# Mutations in a minibinder against a Variovorax Imm43 family immunity protein

The surface covered by the binder on this target, an Imm43 family immunity protein from Variovorax (possibly a single domain of it), is a broad stretch of strands and loops where aromatic and aliphatic side chains mix with acidic ones. All structures and binding outcomes described here come from computational prediction, not from measurement.

Target sequence: MKYYAVTQKKERGCPIGYLNAVLYDHCPEHPESIQHGMVYPWYADKKNLKSFPSGMCLVVKEKLIDFSIRSDASHQYLREDFFHLLQDFGAGIQDFKEILVVSSAHKNEITEAKYFASIFSREFYLSESNAIDFPASDLEKDEFDFLALKKLKINKDVEADVFGIQNLEPKHNTIICSERFVVAANKSGVKGVDFVDLDVAKWPDVNSFSYDPKEILAIL

Starting binder, 92 residues: MEKKDYKVTVTLFKNDDGTISMAVEAVPLDEDEPKPTTYKGKFKSKEDILEAIKDFPEEAQKNLEEAVDEALDEIEAQGLQMNSISFVVLIN

Backbone model:
């Protein structure tokens, strides 16, 4: 099966690179002013994992947001149509909640689309041994035990249409998807998303964090 | 020497041998297409992480300690391999 990395594409309402956004557990009265302290992703109740609360607000700098997916560490911000597409293709979502998307430049909501803050389930992430064809891949553990990629080949016996891989270097940890997911996603009209054939995907240097938005886009 | 607001994300990985790998990513707010600053480390214990945090900007240390403590507690409580926690802080 042919696999692709899900990456960013620059389009109207689809900023690229690291998303300049803060997810709050409420809608700030003054979104132009930065609130300090713990923000999402976080855990408020120490020992008992909480579900996402109602009333969360994603504050962005942009005046328009239209992307199908952007990631922020362990969180995914999903447009409703893309959320359903992921579920249709078997993506396990452990938790999700509707969020409001608000601009720090304006108090008004900046999108008509419904968005979710989401966390993929543990089972969404395949083990290294299940996912990676090591003989055909080029990868190394760095001195900090992060697994960094130069070339990624997926095992022939993997049947999942959409998945992540455990233990990858955070900058390399992207969603992998099947060709039939790519076809369905393109037919659905995804925004701000591109699909890169793993055979030609470029991965960042093991010992450096890339600041090139295009290189980041190839992995996210 | 102008202070800037950063969103800091701490990501912890629990390795099979019981060590903990940590990545810290600091993203300046109020910049278009911001370029994060990243730290990586590998540690035998939580105490070693807390010692390493002393080399970070003083403004971030309390939040880093709280984030590491909560992220590790969640890894243990839910059997996670990885966890991330974020905070916003003013750094020089």
């Amino acid at each position: 099966m042919k696999y692709y990395a899900v990456t960013q594409k620059k389009e109207r309402g689809c900023p690229i690179g690291y998303l300049n956004a803060v997810l709050y557990d409420h809608c700030p009265e003054h979104p132009e002013s930065i609130q300090h302290g713990m923000v999402y992703p976080w855990y408020a109740d120490k020992k008992n994992l909480k579900s996402f609360p109602s009333g969360m607000c994603l504050v962005v700098k942009e005046k328009l947001i239209d992307f199908s997916i952007r990631s922020d560490a362990s969180h995914q911000y999903l447009r409703e149509d893309f959320f359903h597409l992921l579920q249709d293709f078997g993506a396990g979502i452990q938790d999700f909640k509707e969020i409001l998307v608000v601009s720090s430049a304006h108090k008004n909501e900046i999108t008509e689309a419904k968005y979710f803050a989401s966390i993929f389930s543990r089972e969404f992430y395949l083990s290294e041994s299940n996912a990676i064809d090591f003989p055909a891949s080029d990868l190394e553990k760095d001195e900090f035990d992060f697994l960094a990629l130069k070339k990624l080949k997926i095992n022939k016996d993997v049947e999942a249409d959409v998945f992540g891989i455990q233990n990858l270097e955070p900058k390399h940890n992207t969603i992998i998807c099947s060709e039939r997911f790519v076809v369905a996603a393109n037919k659905s009209g995804v925004k701000g998303v591109d699909f890169v054939d793993l055979d030609v995907a470029k991965w960042p240097d093991v010992n450096s964090f890339s600041y090139d938005p295009k290189e980041i886009l190839a992995i996210l | 020497m102008e202070k800037k607001d950063y969103k800091v994300t701490v990501t912890l990985f629990k390795n099979d041998d019981g060590t903990i790998s940590m990545a810290v990513e600091a993203v300046p707010l109020d910049e278009d297409e911001p370029k994060p600053t990243t730290y990586k480390g590998k540690f035998k214990s939580k105490e070693d992480i807390l010692e390493a945090i002393k080399d970070f900007p003083e403004e971030a240390q309390k939040n880093l300690e709280e984030a590491v403590d909560e992220a590790l507690d969640e890894i243990e409580a839910q059997g996670l391999q990885m966890n991330s926690i974020s905070f916003v802080v003013l750094i020089n």

Each mutant is built on the running best and compared with it, beginning with the starting binder. Mutated residues always belong to the binder, and the residues they contact to the target.

## 1. D30L

The loop residue D30 only grazes the target's N20. With leucine there, computed binding goes down. L30 packs against I34 and K61, and its backbone hydrogen-bonds to N20, but the binder's E33 loses its salt bridge to K10 and its P36 leaves F209. The new packing may come at the expense of the rest of the loop.

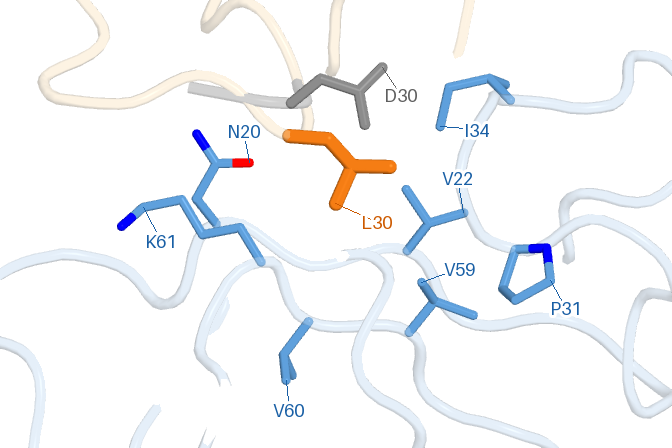
D30L near target N20, I34 and K61, with the old binder laid onto the new pose; in close-ups the old side chain is gray, the new one orange and target residues blue. Dashes in these pictures mark polar contacts in a single prediction; the discussion ignores those that don't recur across predictions.

## 2. K7R/S21T

K7, on the first strand, forms a salt bridge with the target's D72 and a hydrogen bond to the A21 backbone. S21, on the second, bonds to the F144 backbone and lies against F146. Computed binding falls for the pair. R7 reaches the backbones of L19, A21 and D72 but lacks the salt bridge, while T21 merely rests on F144. Either loss of polar pairing could be responsible.

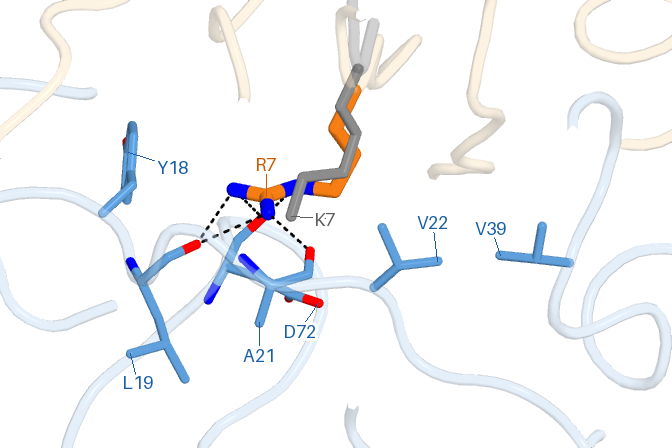
K7R with target L19, A21 and D72.

## 3. K42E/E74A

K42, on the third strand, packs on the target's F144 and D145 and pairs with the latter's charge; E74, in the second helix, brushes L49. Computed binding drops sharply, and the complex cannot be modelled with confidence. Placing a carboxylate beside an acidic loop is the likelier cause, although neither mutation is tested alone.

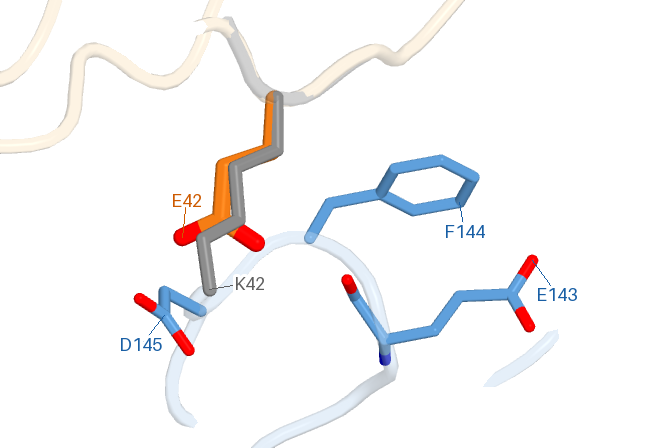
K42E beside target E143, F144 and D145, with the mutant laid onto the earlier design's pose.

## 4. N63K/V88A

N63, in the second helix, hardly meets the target's M38. V88, on the fourth strand, sits among V22, I34, H36 and V39 and makes a backbone hydrogen bond with G37. This mutant sends computed binding down. K63 gains a bond to the G37 backbone, whereas A88 keeps its backbone bond but none of valine's packing. An underfilled hydrophobic patch is a plausible explanation, though the lysine may share the blame.

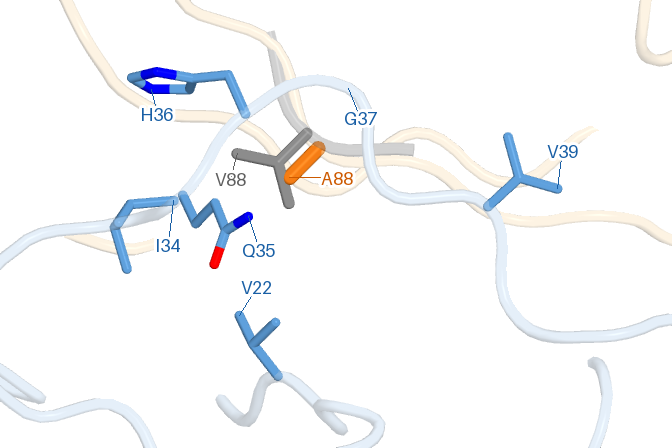
V88A among target V22, I34, H36, G37 and V39.

## 5. T38A

On the third strand, T38 leans on the target's F209. Alanine leaves computed binding essentially unchanged, and the starting binder remains the running best. A38 scarcely reaches the ring, and the pose shifts, bringing the binder's T9 and S84 onto A73. The threonine contact appears dispensable.

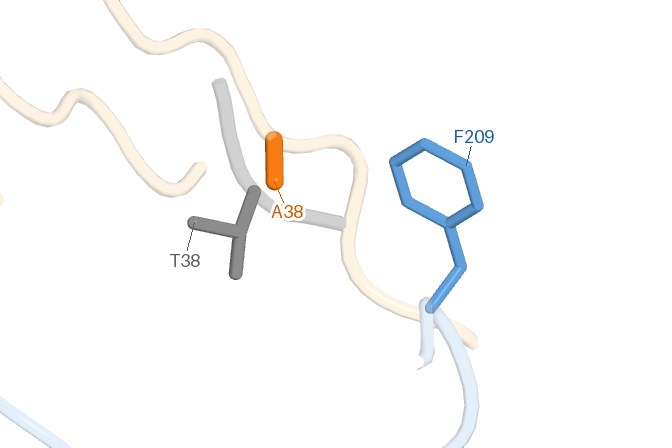
T38A next to target F209.

## 6. K7Q

Here K7, the partner of the target's D72 and A21, is changed alone. Computed binding goes down steeply, with no reliable pose to inspect. Glutamine can donate hydrogen bonds but carries no charge, so the salt bridge is probably important. Its absence in the arginine-containing mutant fits that reading.

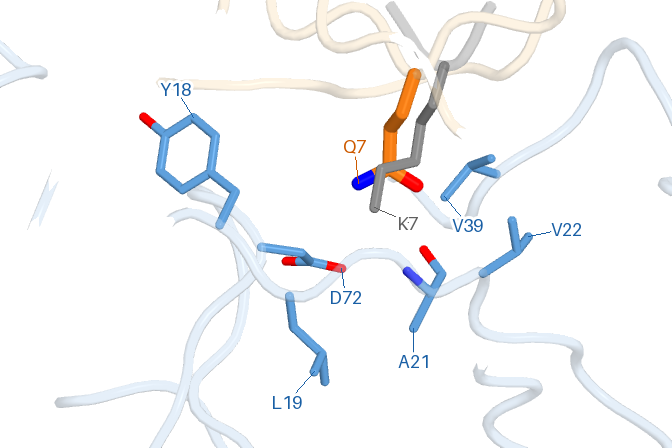
K7Q with target A21 and D72.

## 7. S86L

S86, on the fourth strand, touches the target's P41 and makes backbone hydrogen bonds with V39 and P41. Computed binding goes up, and this mutant becomes the running best. In a shifted pose, L86 pairs its backbone with Y40 and packs on Y40, D72 and A73, while the binder's K7 gains a bond to the L19 backbone. Leucine seems to fill space that serine leaves open, outweighing some lost loop contacts.

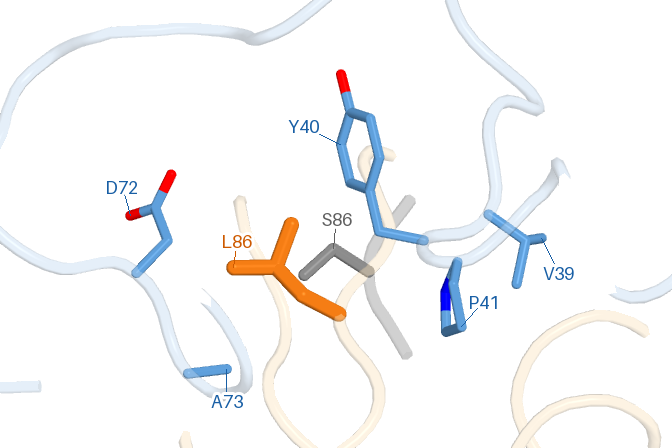
S86L among target V39, Y40, P41, D72 and A73.

## 8. Q81T

In the running best, the loop residue Q81 is only just in reach of the target's Q166. Threonine makes no real difference to computed binding and is not kept. T81 skims Q166 and N167, so one marginal contact replaces another.

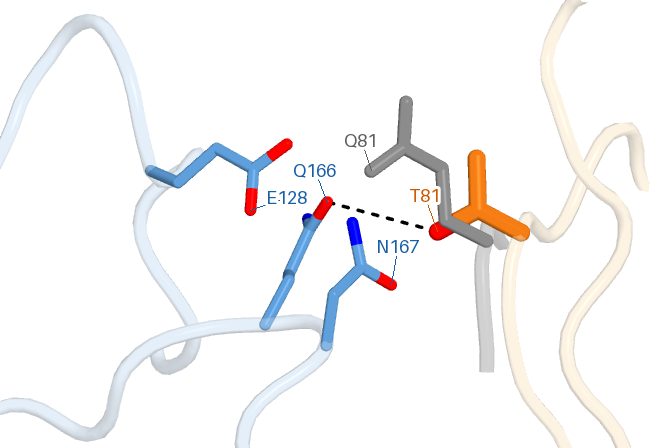
Q81T near target Q166 and N167.

## 9. I85L

I85, on the fourth strand, rests against the target's Y40 and P41. Computed binding holds level, and isoleucine stays. L85 packs on M38 instead, and the backbone bond of the binder's L86 moves from Y40 to V39. This strand apparently has similarly favorable ways of lying along the target.

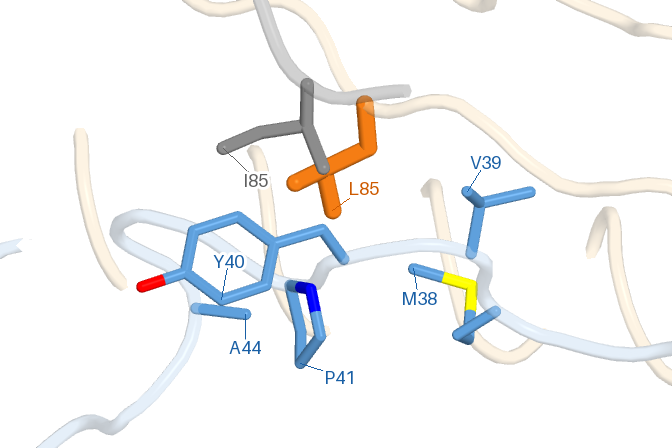
I85L with target M38, Y40 and P41.

## 10. F13L

F13, on the first strand, contacts the target's N167. The change raises computed binding, and the running best now carries F13L/S86L. L13 packs on F146, and the binder's Q81 takes over the contact with N167. A smaller, branched side chain probably fits against the F146 ring better than phenylalanine can.

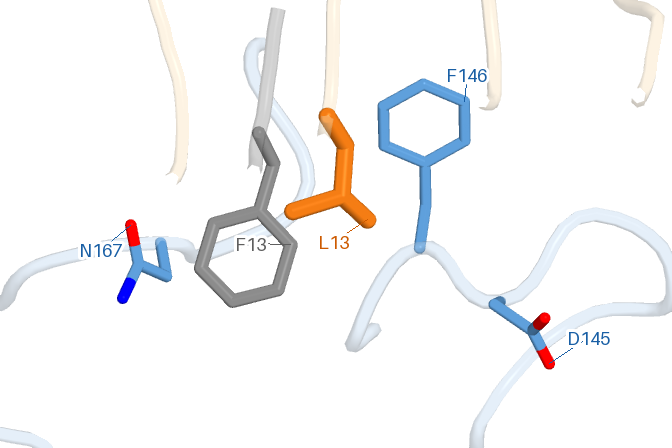
F13L with target D145, F146 and N167.

## 11. L13G

This mutation removes the side chain of L13, which lies on the target's F146. Down goes computed binding. G13 has no lasting contact with the target, which supports a role for the leucine's packing, although glycine may also loosen the strand.

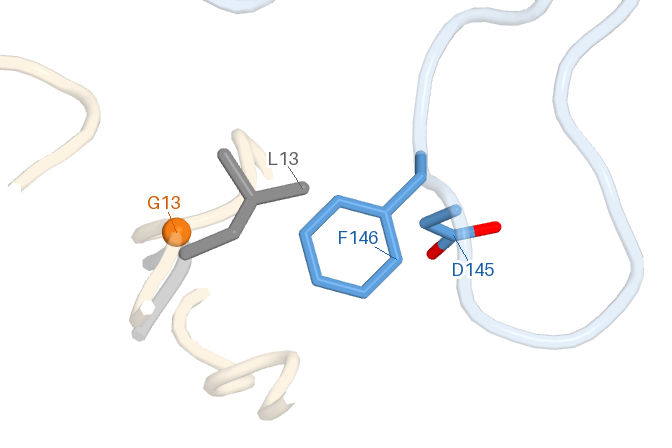
L13G beside target D145 and F146.

## 12. L13R

The same leucine against the target's F146 is now exchanged for arginine. Computed binding is again lower. R13 packs on D145 and F146 and bonds to the D145 backbone, but it brings its charge close to K141. Repulsion may offset the added contacts; of the residues tried, compact, uncharged leucine suits this position best.

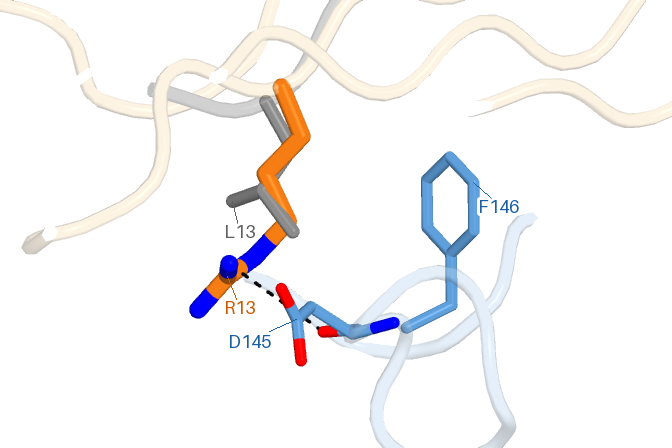
L13R beside target D145 and F146.

## 13. F56L

F56, in a loop, touches L217 near the target's C terminus. Computed binding barely moves, so the mutation is set aside. L56 makes no persistent target contact, suggesting that this peripheral packing contributes little.

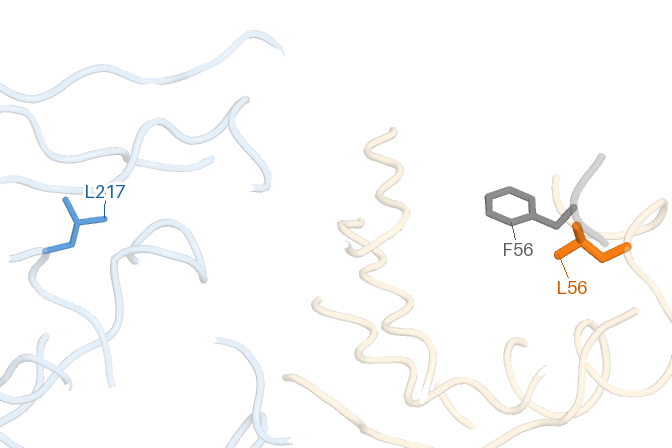
F56L near target L217.

## 14. E70W

In the second helix, E70 packs against the target's A44. Tryptophan brings no appreciable change in computed binding and is not carried forward. W70 covers M38 as well as A44, so there is room for a large ring, but the contacts do not explain why it earns nothing.

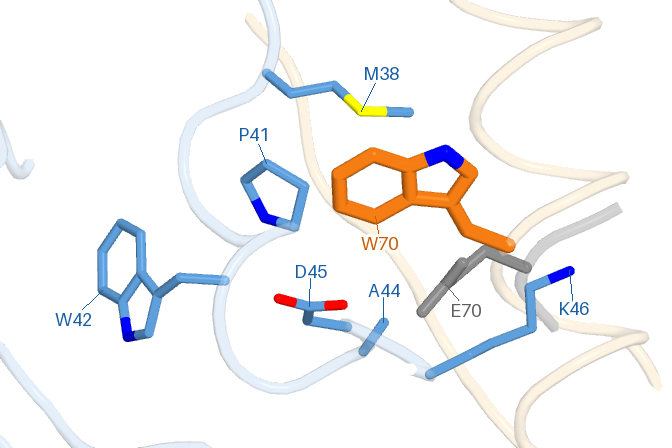
E70W with target M38 and A44.

## 15. L86Q

L86 is nestled against the target's Y40, D72 and A73. Computed binding declines with glutamine. Q86 hydrogen-bonds to D72 and still touches A73, but gives up the packing on Y40. Since both serine and glutamine trail leucine, this site appears to prefer nonpolar bulk to a polar side chain.

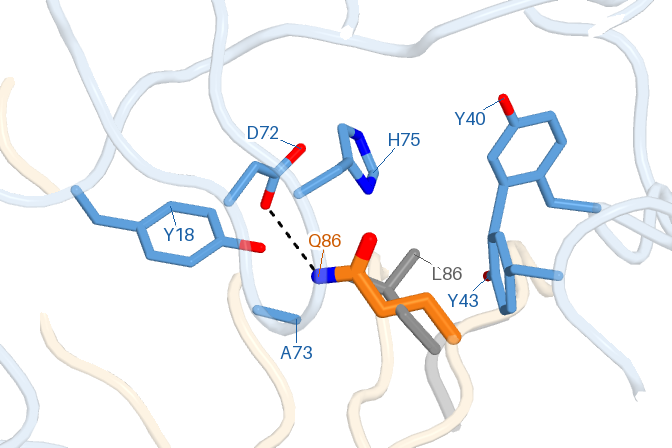
L86Q among target Y40, D72 and A73.

## 16. K40R/N83F

K40, on the third strand, forms salt bridges with the target's D142 and E169 while lying across F144 and F146. N83, on the fourth, has no stable partner. Computed binding rises, and both mutations join the running best. R40 keeps the lysine's partners, and F83 adds packing on P41; the binder's E33 also regains its salt bridge to K10. Arginine's flat, charged head may suit the acidic and aromatic surroundings, and rings often pack well on proline, but the two effects cannot be separated.

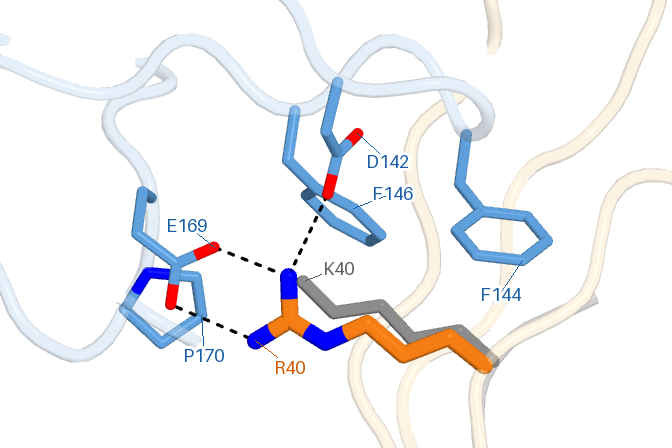
K40R with target D142, F144, F146 and E169.

## 17. L80Y

The loop residue L80 lies against the target's R122. Computed binding stays about where it was, and leucine is retained. Y80 spreads over S121, R122 and Y125 and bonds to the F120 backbone, while the binder's F83 comes off P41. The gains and the loss may cancel.

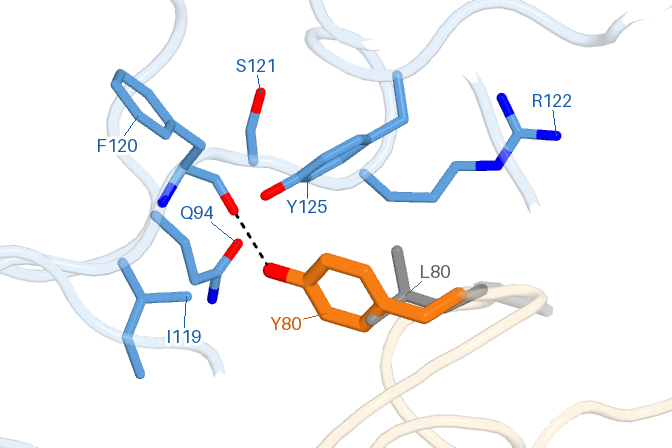
L80Y near target F120, S121, R122 and Y125, with the old binder laid onto the new pose.

## 18. G79Q

G79, in the same loop, makes only glancing contact with the target's R122. There is little effect on computed binding, and the running best stands. Q79 hydrogen-bonds to R122 through its backbone, so the added side chain seems to find nothing useful to do.

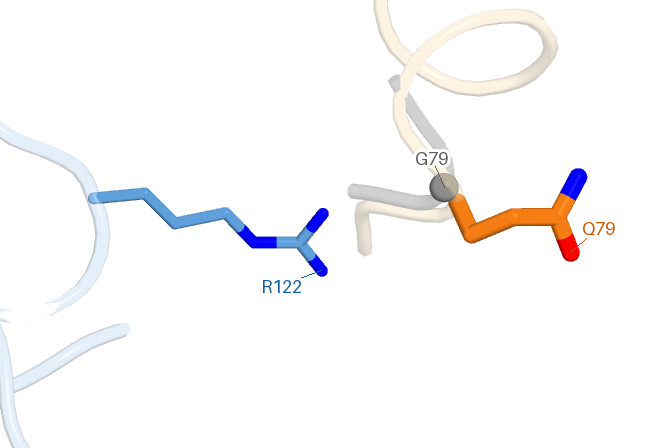
G79Q next to target R122.

## The best design and what the target favors

The best design overall is F13L/K40R/N83F/S86L. Its computed binding is far above that of the starting binder, and its interface is predicted with confidence.

Final binder: MEKKDYKVTVTLLKNDDGTISMAVEAVPLDEDEPKPTTYRGKFKSKEDILEAIKDFPEEAQKNLEEAVDEALDEIEAQGLQMFSILFVVLIN

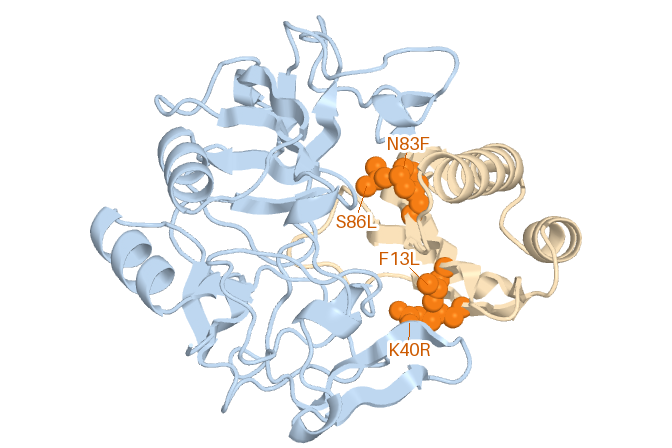
The final complex, with the target in pale blue, the binder in pale orange and the side chains that differ from the start as orange spheres.

The predictions favor positive charges placed against the target's acidic residues. The clearest case is lysine at binder position 7, paired with D72. The best design also sets K42 against D145 and R40 between D142 and E169, though the evidence for both comes from double mutants.

They also favor medium-sized hydrophobic side chains at particular sites: leucine at binder position 13 on the target's F146, and leucine at 86 against Y40, D72 and A73. Valine at 88 near V22 and serine at 21, bonded to the F144 backbone, are probably worth keeping, and phenylalanine at 83 on P41 may help. The tested changes at binder positions 38, 56, 70, 79, 80, 81 and 85 make little predicted difference, even when they add contacts.

On this computed evidence, a binder should avoid glutamine at position 7, glycine or arginine at 13, polar side chains at 86, leucine at 30 and, most likely, a negative charge at 42 facing the target's D145.